# Mutating a nanobody against a Streptomyces glycosyl hydrolase

The target is a glycosyl hydrolase from Streptomyces, possibly a single domain of the enzyme.

Target sequence: MSTSHTPNFLLDGLTPADEPSAKAESDIALWDDLFSSLTEHHTPDGKQSFLVIHDGSATWGIPGAPQLIALHITRDLTARTFRIEQADHPTMPFAQLWLVSRGCPPDAIQLPEDQHIEPADALTIRIEDQIRHSGTRYEIKDHYTHDSVPYETWVMVRDSDPSAADLPVRIFLEETDFDAFTYTVREGAFRDGTSANQWLFDRDTPLPEPPEHLVSADRRTRAALARSTTGQSATAASVHAPAAGSAPSPGAPSHRRGGRS

The binder is a nanobody of 120 residues, numbered sequentially rather than by an antibody scheme.

Starting sequence: QVQLQESGGGLVQAGGSLRLSCAASGRTSGIPAMAWFRQTPGKEREFVAAIDWLYGVTLYADSVKGRLTISRGNAKNTVSLQMNVLKPDDTAVYYCAAAVSMSGKTYDYWGQGTQVTVSS

This is the structural model for those sequences.
């Protein structure tokens, strides 16, 4: 798949410093017309680059696969070598978190303001900021991207924050409305992966709101938005819930909790 | 059921500019991406440009890169194609298209087309 957003890796004249970086360079050369740059930050000294890439082939034969790649490139300009570290991510806030944890300024890897779908409300913005600033709090256990109607991505994590001790499994549910040109992100809290997977399969109740939110105005806003999300018929996606979440997962029950389209 | 309506075609001198617009109506909540194609008589329809709404990624055919710009239009559910430095070879019927899936490589809805004629 060809794009006009060609990533600028800035590798010309440099050689890989290690075998993983040589493999990453080879993969970039092989697949370059399938990658689209969503945001890039290059340090003025030329020593580091931070990129978020959309992989246009991610779901070819692998339904639900993560479609974003975060890359951190470091360069030794004296030795004229580079290193590439990369990881797949199911949503933009997790890709941004990965880069921030490697020293990227958070403001440097924002999506351009126009031409893409926008957050529907302040709660979505708050949850995405929560993810971007979460450090090592969340460990992704599973995810699924339903990239047809109804469009959604869910990410299941183990939450290591002490406030989450009673309900340490969280689902971040991103739902997209291309007619309204907006998306929402909501957080659900569960006792374990089994209960989270059951909710993903059934979708017949509201996403259970985390109990630790104590600011009454924020809680009211979140509760009202959770009711709105419930009104969308929960089986919007066939869902797949592998326990480890490390490999692409074929055949997840990609149905809506009463689905649209 | 999605309906697509193009506008903005016409006659222009070589080197000139036009802006095409395409408005989608109907069940547009299921449209993640829109595109422009063009066709000259006797030839197959050829890809010109595409945009997705999720990340704003744009794609262009090599023959138009740098001269044509696809973007979200000013009105809801509208895509625009700014055409600059037009050449006689750009003469064609321009079609708007919409896809219902990010994972497919096909466009499911098509407009009626608008004629662009570039005189030398």

The site combines strand residues of the target, including Leu38, His54, Leu68 and Phe181, with loops around Ile117, Tyr151 and Phe178. Initially, the binder's Pro32 in CDR1 rests against target Tyr151 and Phe178, Trp53 and Tyr55 in CDR2 supply aromatic contacts, and CDR3 hydrogen-bonds to target Asp147 and Tyr151.

All structures and outcomes here are model predictions, untested by experiment. Each candidate is compared with its parent, the best design so far.

## Aspartate in place of Ile51, arginine in place of Tyr55

These mutations are evaluated together, and the prediction is strongly unfavorable. In the parent, Ile51 grazes target Gln115, while Tyr55 lies against target Leu38, His54, Leu68 and Met92. The candidate has no reliable pose. Charges may suit these largely nonpolar surroundings poorly, but neither mutation can be singled out.

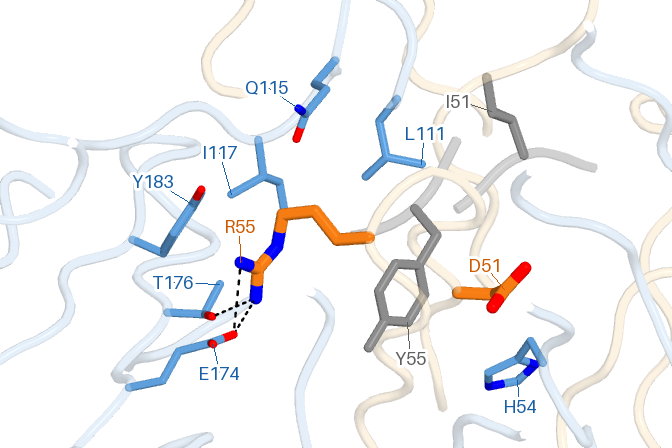
Arg55 and Asp51 are shown with target His54, Gln115 and Ile117, with old side chains gray, new ones orange and target residues blue. These views use one predicted model apiece and draw its polar contacts as dashes; the description keeps to bonds found in a majority of the models.

## Isoleucine in place of Pro32 and Ser101

The double isoleucine variant is dropped, with far worse predicted binding. Pro32 sits against target Tyr151 and Phe178, and Ser101 lightly brushes target Asp147, Ser148 and Tyr151. The variant cannot be placed with confidence. Losing proline's rigidity or crowding position 101 could each be responsible.

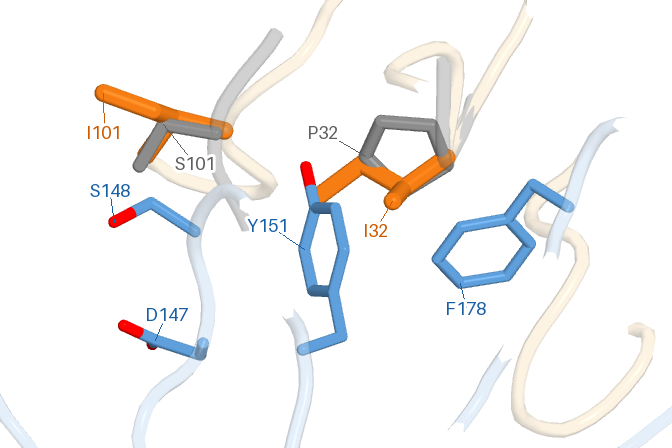
The Ile32 and Ile101 variant is laid onto the earlier pose, with target Asp147, Ser148, Tyr151 and Phe178.

## Glycine in place of Ser29

Following this mutation, the nanobody is predicted to bind more strongly. Serine makes only glancing contact, whereas the Gly29 backbone hydrogen-bonds to the backbone of target Phe178 and to Asp179. Binder Gly30 also bonds to target Asp179, and Arg27 to the backbone of target Val149, although Thr28, Trp53 and Thr58 lose hydrogen bonds. Glycine's flexibility probably lets CDR1 settle closer. This candidate becomes the parent.

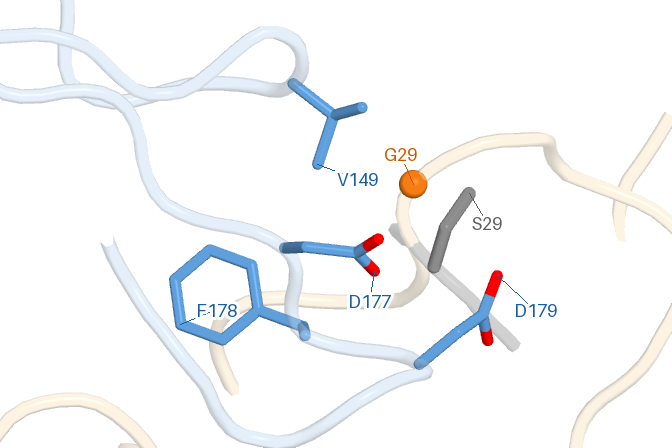
Glycine in place of Ser29 is shown with target Val149, Phe178 and Asp179.

## Isoleucine in place of Gly29

With isoleucine here, the modelled association deteriorates. The side chain touches target Val149, but glycine's bonds to target Phe178 and Asp179 disappear, as do hydrogen bonds from binder Arg27 and Asn77. Since glycine outperforms both serine and isoleucine, backbone fit seems to matter most. Gly29 stays.

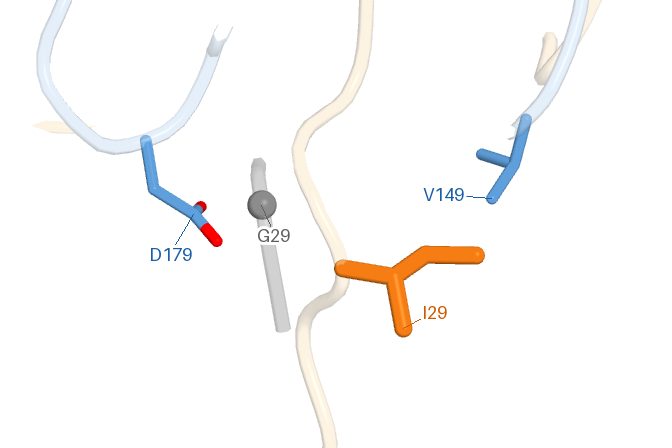
Isoleucine in place of Gly29 is shown with target Val149 and Asp179, the old binder laid onto the new pose.

## Asparagine in place of Tyr55

If asparagine is introduced, binding is expected to weaken greatly. The parent's Tyr55 nestles among target Leu38, His54, Leu68 and Leu111, and without it no dependable pose emerges. A short amide presumably cannot cover this leucine-rich patch, and losing the ring may also explain the earlier arginine candidate.

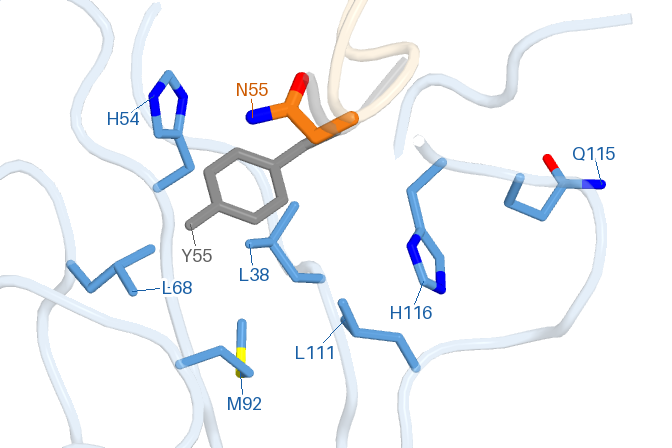
The Asn55 variant is laid onto the earlier pose, with target Leu38, His54, Leu68 and Leu111.

## Serine in place of Gly104

Predicted binding by the serine variant trails the parent's. Neither residue touches the target consistently, though binder Leu54 loses a backbone hydrogen bond with target Ile117. Local contacts do not explain the result.

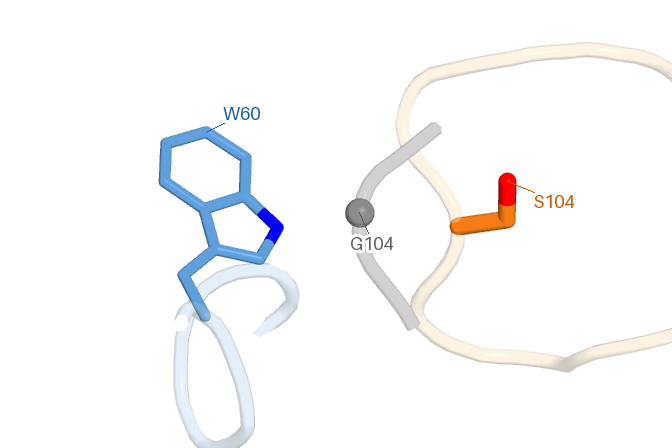
Serine in place of Gly104 is shown with target Trp60.

## Glutamate in place of Asp52, isoleucine in place of Met102

For this pair, the computed effect on binding is favorable. Glu52, like aspartate, only skims target His54. Ile102 preserves methionine's backbone bond with target Asp147 and its packing against Asp147 and Tyr151. Binder Ser101 gains a bond to that aspartate's backbone, while Gly29 and Gly30 trade their bonds to target Asp179 for one between the Gly29 and Asp179 backbones. Neither mutation can be credited alone, and both are carried forward.

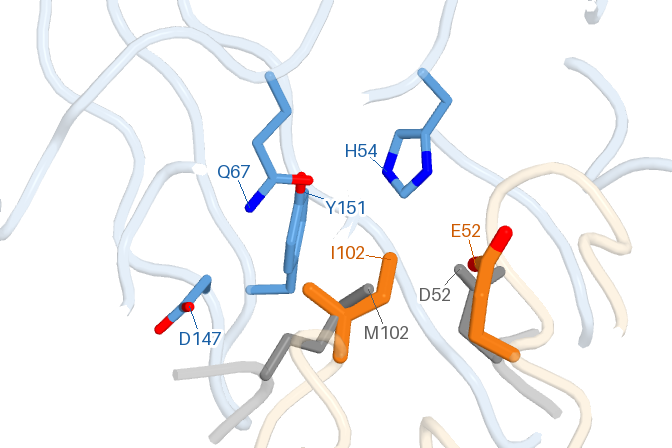
Ile102 and Glu52 are shown with target His54, Asp147 and Tyr151.

## Valine in place of Ser103

The valine variant is kept, with better predicted binding. Serine sits loosely near target Gly56, Thr59, Trp60 and Asp147, whereas valine packs against Asp147, perhaps filling the space better. Binder Gly29 and Gly30 regain their earlier bonds to target Asp179, and Ile51 meets target Gln115, although Val100, Ser101 and Ile102 each give up a hydrogen bond. This is the new parent.

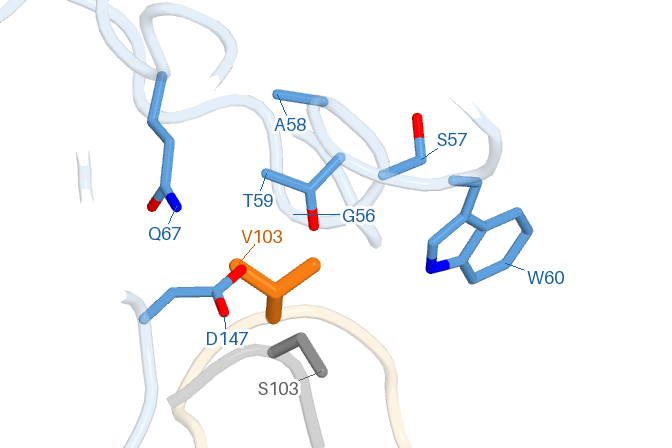
Valine in place of Ser103 is shown with target Thr59, Trp60 and Asp147.

## Phenylalanine in place of Leu54, isoleucine in place of Val57

After these mutations, the nanobody is predicted to bind much more weakly. Leu54 fits against target Ile117, Tyr151 and Phe178. Phenylalanine loses Tyr151 and instead meets target Thr176, His255 and Arg257. Ile57 keeps valine's contact with target Ser36 but exchanges His5 for Leu38 and His54. Binder Ile102 loses its hold on target His54, suggesting that the added bulk disturbs neighboring packing.

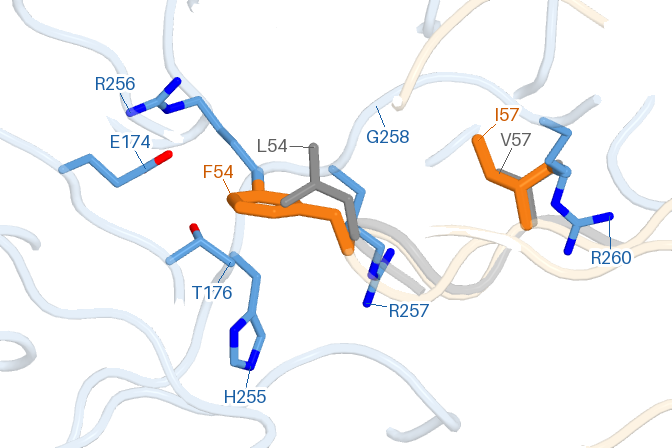
Phe54 and Ile57 are shown with target Thr176, His255 and Arg257.

## Histidine in place of Ile102

With histidine, the modelled association deteriorates sharply. Ile102 now packs against target His54, while histidine merely brushes target Asp147. New binder contacts with target Ser2 and Ser4 do not compensate. A polar ring appears ill suited to a position that accepts methionine and isoleucine.

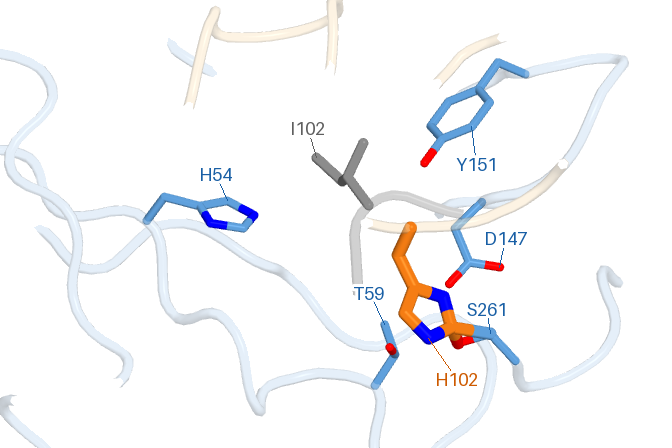
Histidine in place of Ile102 is shown with target His54, Asp147 and Tyr151.

## Isoleucine in place of Val57

If this mutation is introduced alone, binding is expected to stay about the same. Isoleucine again trades target His5 for Leu38 and His54, while binder Tyr55 loses target Met92. This tolerance points to Phe54, alone or in combination, as the liability in the earlier pair. The parent keeps Val57.

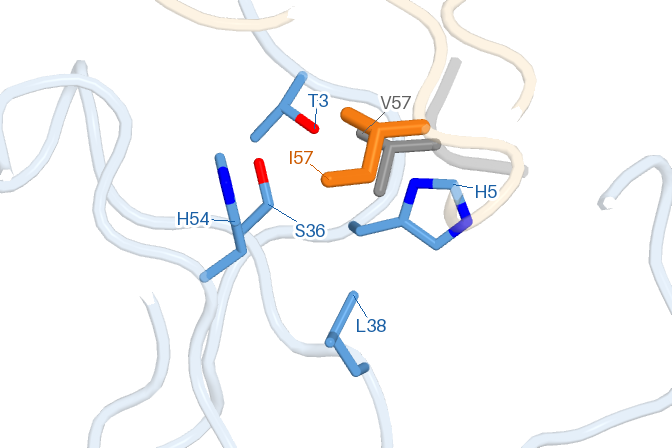
Isoleucine in place of Val57 is shown with target His5, Ser36, Leu38 and His54.

## Valine in place of Ile102

Predicted binding by this variant falls short of the parent's. Valine touches target Tyr151 and forms a backbone bond with target Asp147, but no longer reaches target His54. Binder Ile51 and Arg72 also let go of target Gln115. Nonpolar character alone seems insufficient without enough length.

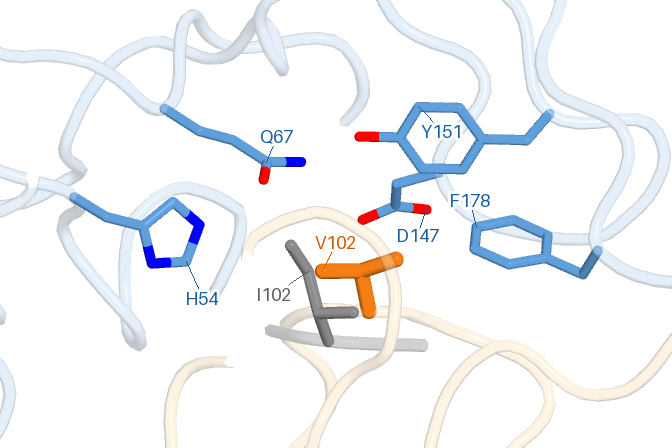
Valine in place of Ile102 is shown with target His54, Asp147 and Tyr151.

## Alanine in place of Gly56

The computed verdict on alanine is unfavorable. Glycine has only slight contact, and alanine presses against target Gln115 and His116. However, binder Ile51 and Arg72 lose Gln115, and Trp53 loses its backbone bond with target Ile117. Even a methyl group may displace CDR2.

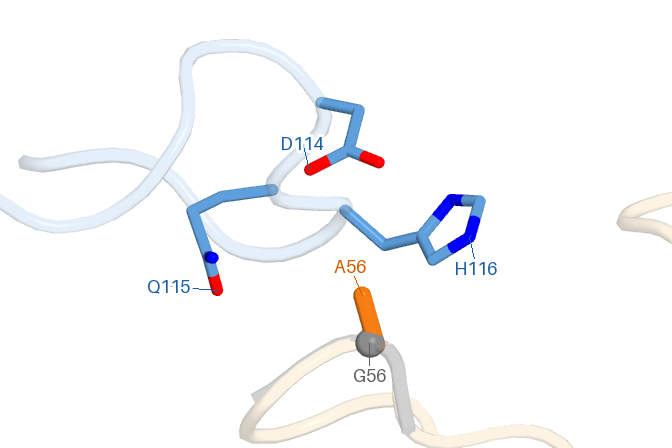
Alanine in place of Gly56 is shown with target Asp114, Gln115 and His116.

## Lysine in place of Arg27

The lysine variant is dropped, with worse predicted binding. Arginine hydrogen-bonds to the backbone of target Val149, whereas lysine only leans on that residue. Binder Trp53 also loses its bond with target Ile117. Because the charge is unchanged, arginine's reach and hydrogen-bonding geometry probably make the difference.

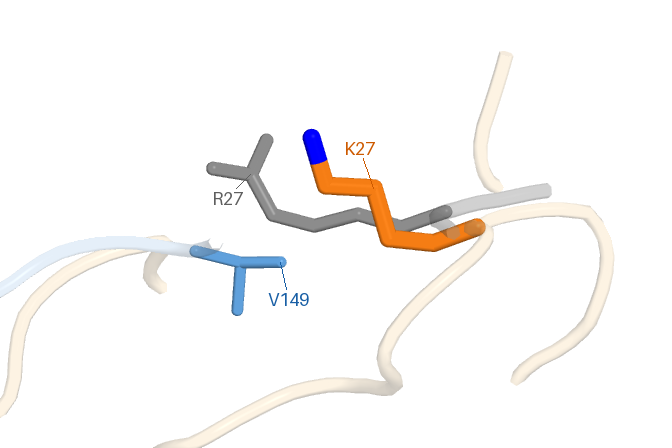
Lysine in place of Arg27 is shown with target Val149.

## Histidine in place of Gly30

Following this mutation, the nanobody is predicted to bind more weakly. Gly30 bonds to target Asp179, while histidine contacts target Val149 and bonds through its backbone to target Tyr151. Binder Thr28 picks up Asp179, but Gly29 loses its bond with target Phe178. The ring apparently shifts CDR1.

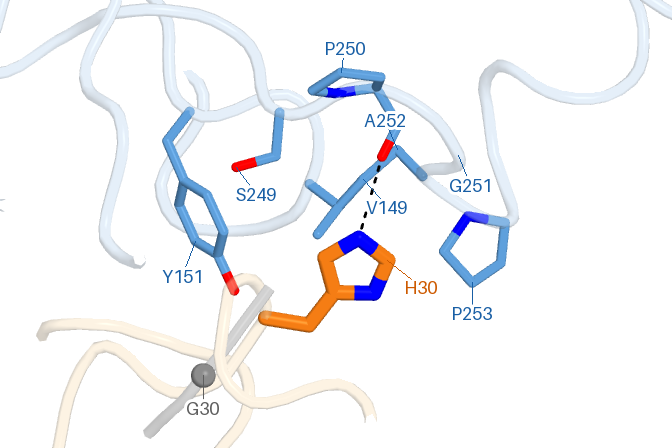
Histidine in place of Gly30 is shown with target Val149 and Tyr151.

## The resulting design

The best design carries Gly29, Glu52, Ile102 and Val103. Its interface is modelled with confidence, and its predicted binding is far better than that of the starting nanobody.

Final sequence: QVQLQESGGGLVQAGGSLRLSCAASGRTGGIPAMAWFRQTPGKEREFVAAIEWLYGVTLYADSVKGRLTISRGNAKNTVSLQMNVLKPDDTAVYYCAAAVSIVGKTYDYWGQGTQVTVSS

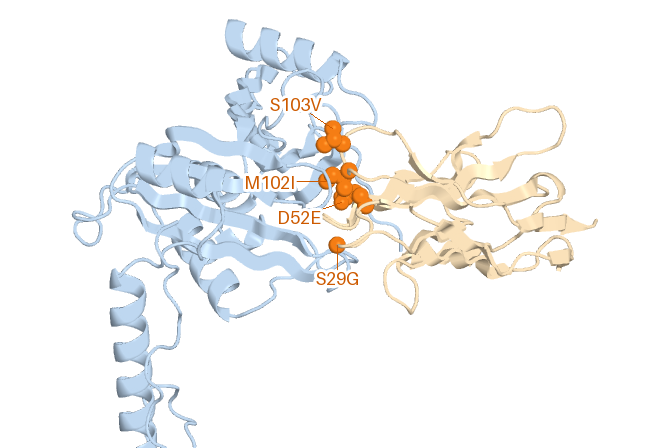
The final complex is shown with the target pale blue, the binder pale orange and side chains that differ from the start as orange spheres.

## What this target wants from a binder

In CDR1, the predictions favor glycines at 29 and 30, whose backbones meet the target's Phe178–Asp179 loop, and arginine at 27 for the backbone of target Val149. Pro32 is worth retaining, though it is never mutated alone.

In CDR2, they favor tyrosine at 55 on the target's leucine-rich patch, leucine at 54 beside target Ile117 and Phe178, and glycine at 56. Trp53, never varied, lies against target Phe178 and Phe181, and position 57 accepts valine or isoleucine.

In CDR3, they favor isoleucine at 102 to reach target His54, valine at 103 against target Asp147, and glycine at 104.

The mutations to avoid, according to these predictions, add side chains to those glycines, remove the ring at 55, put a shorter or polar residue at 102, or, less certainly, enlarge position 54.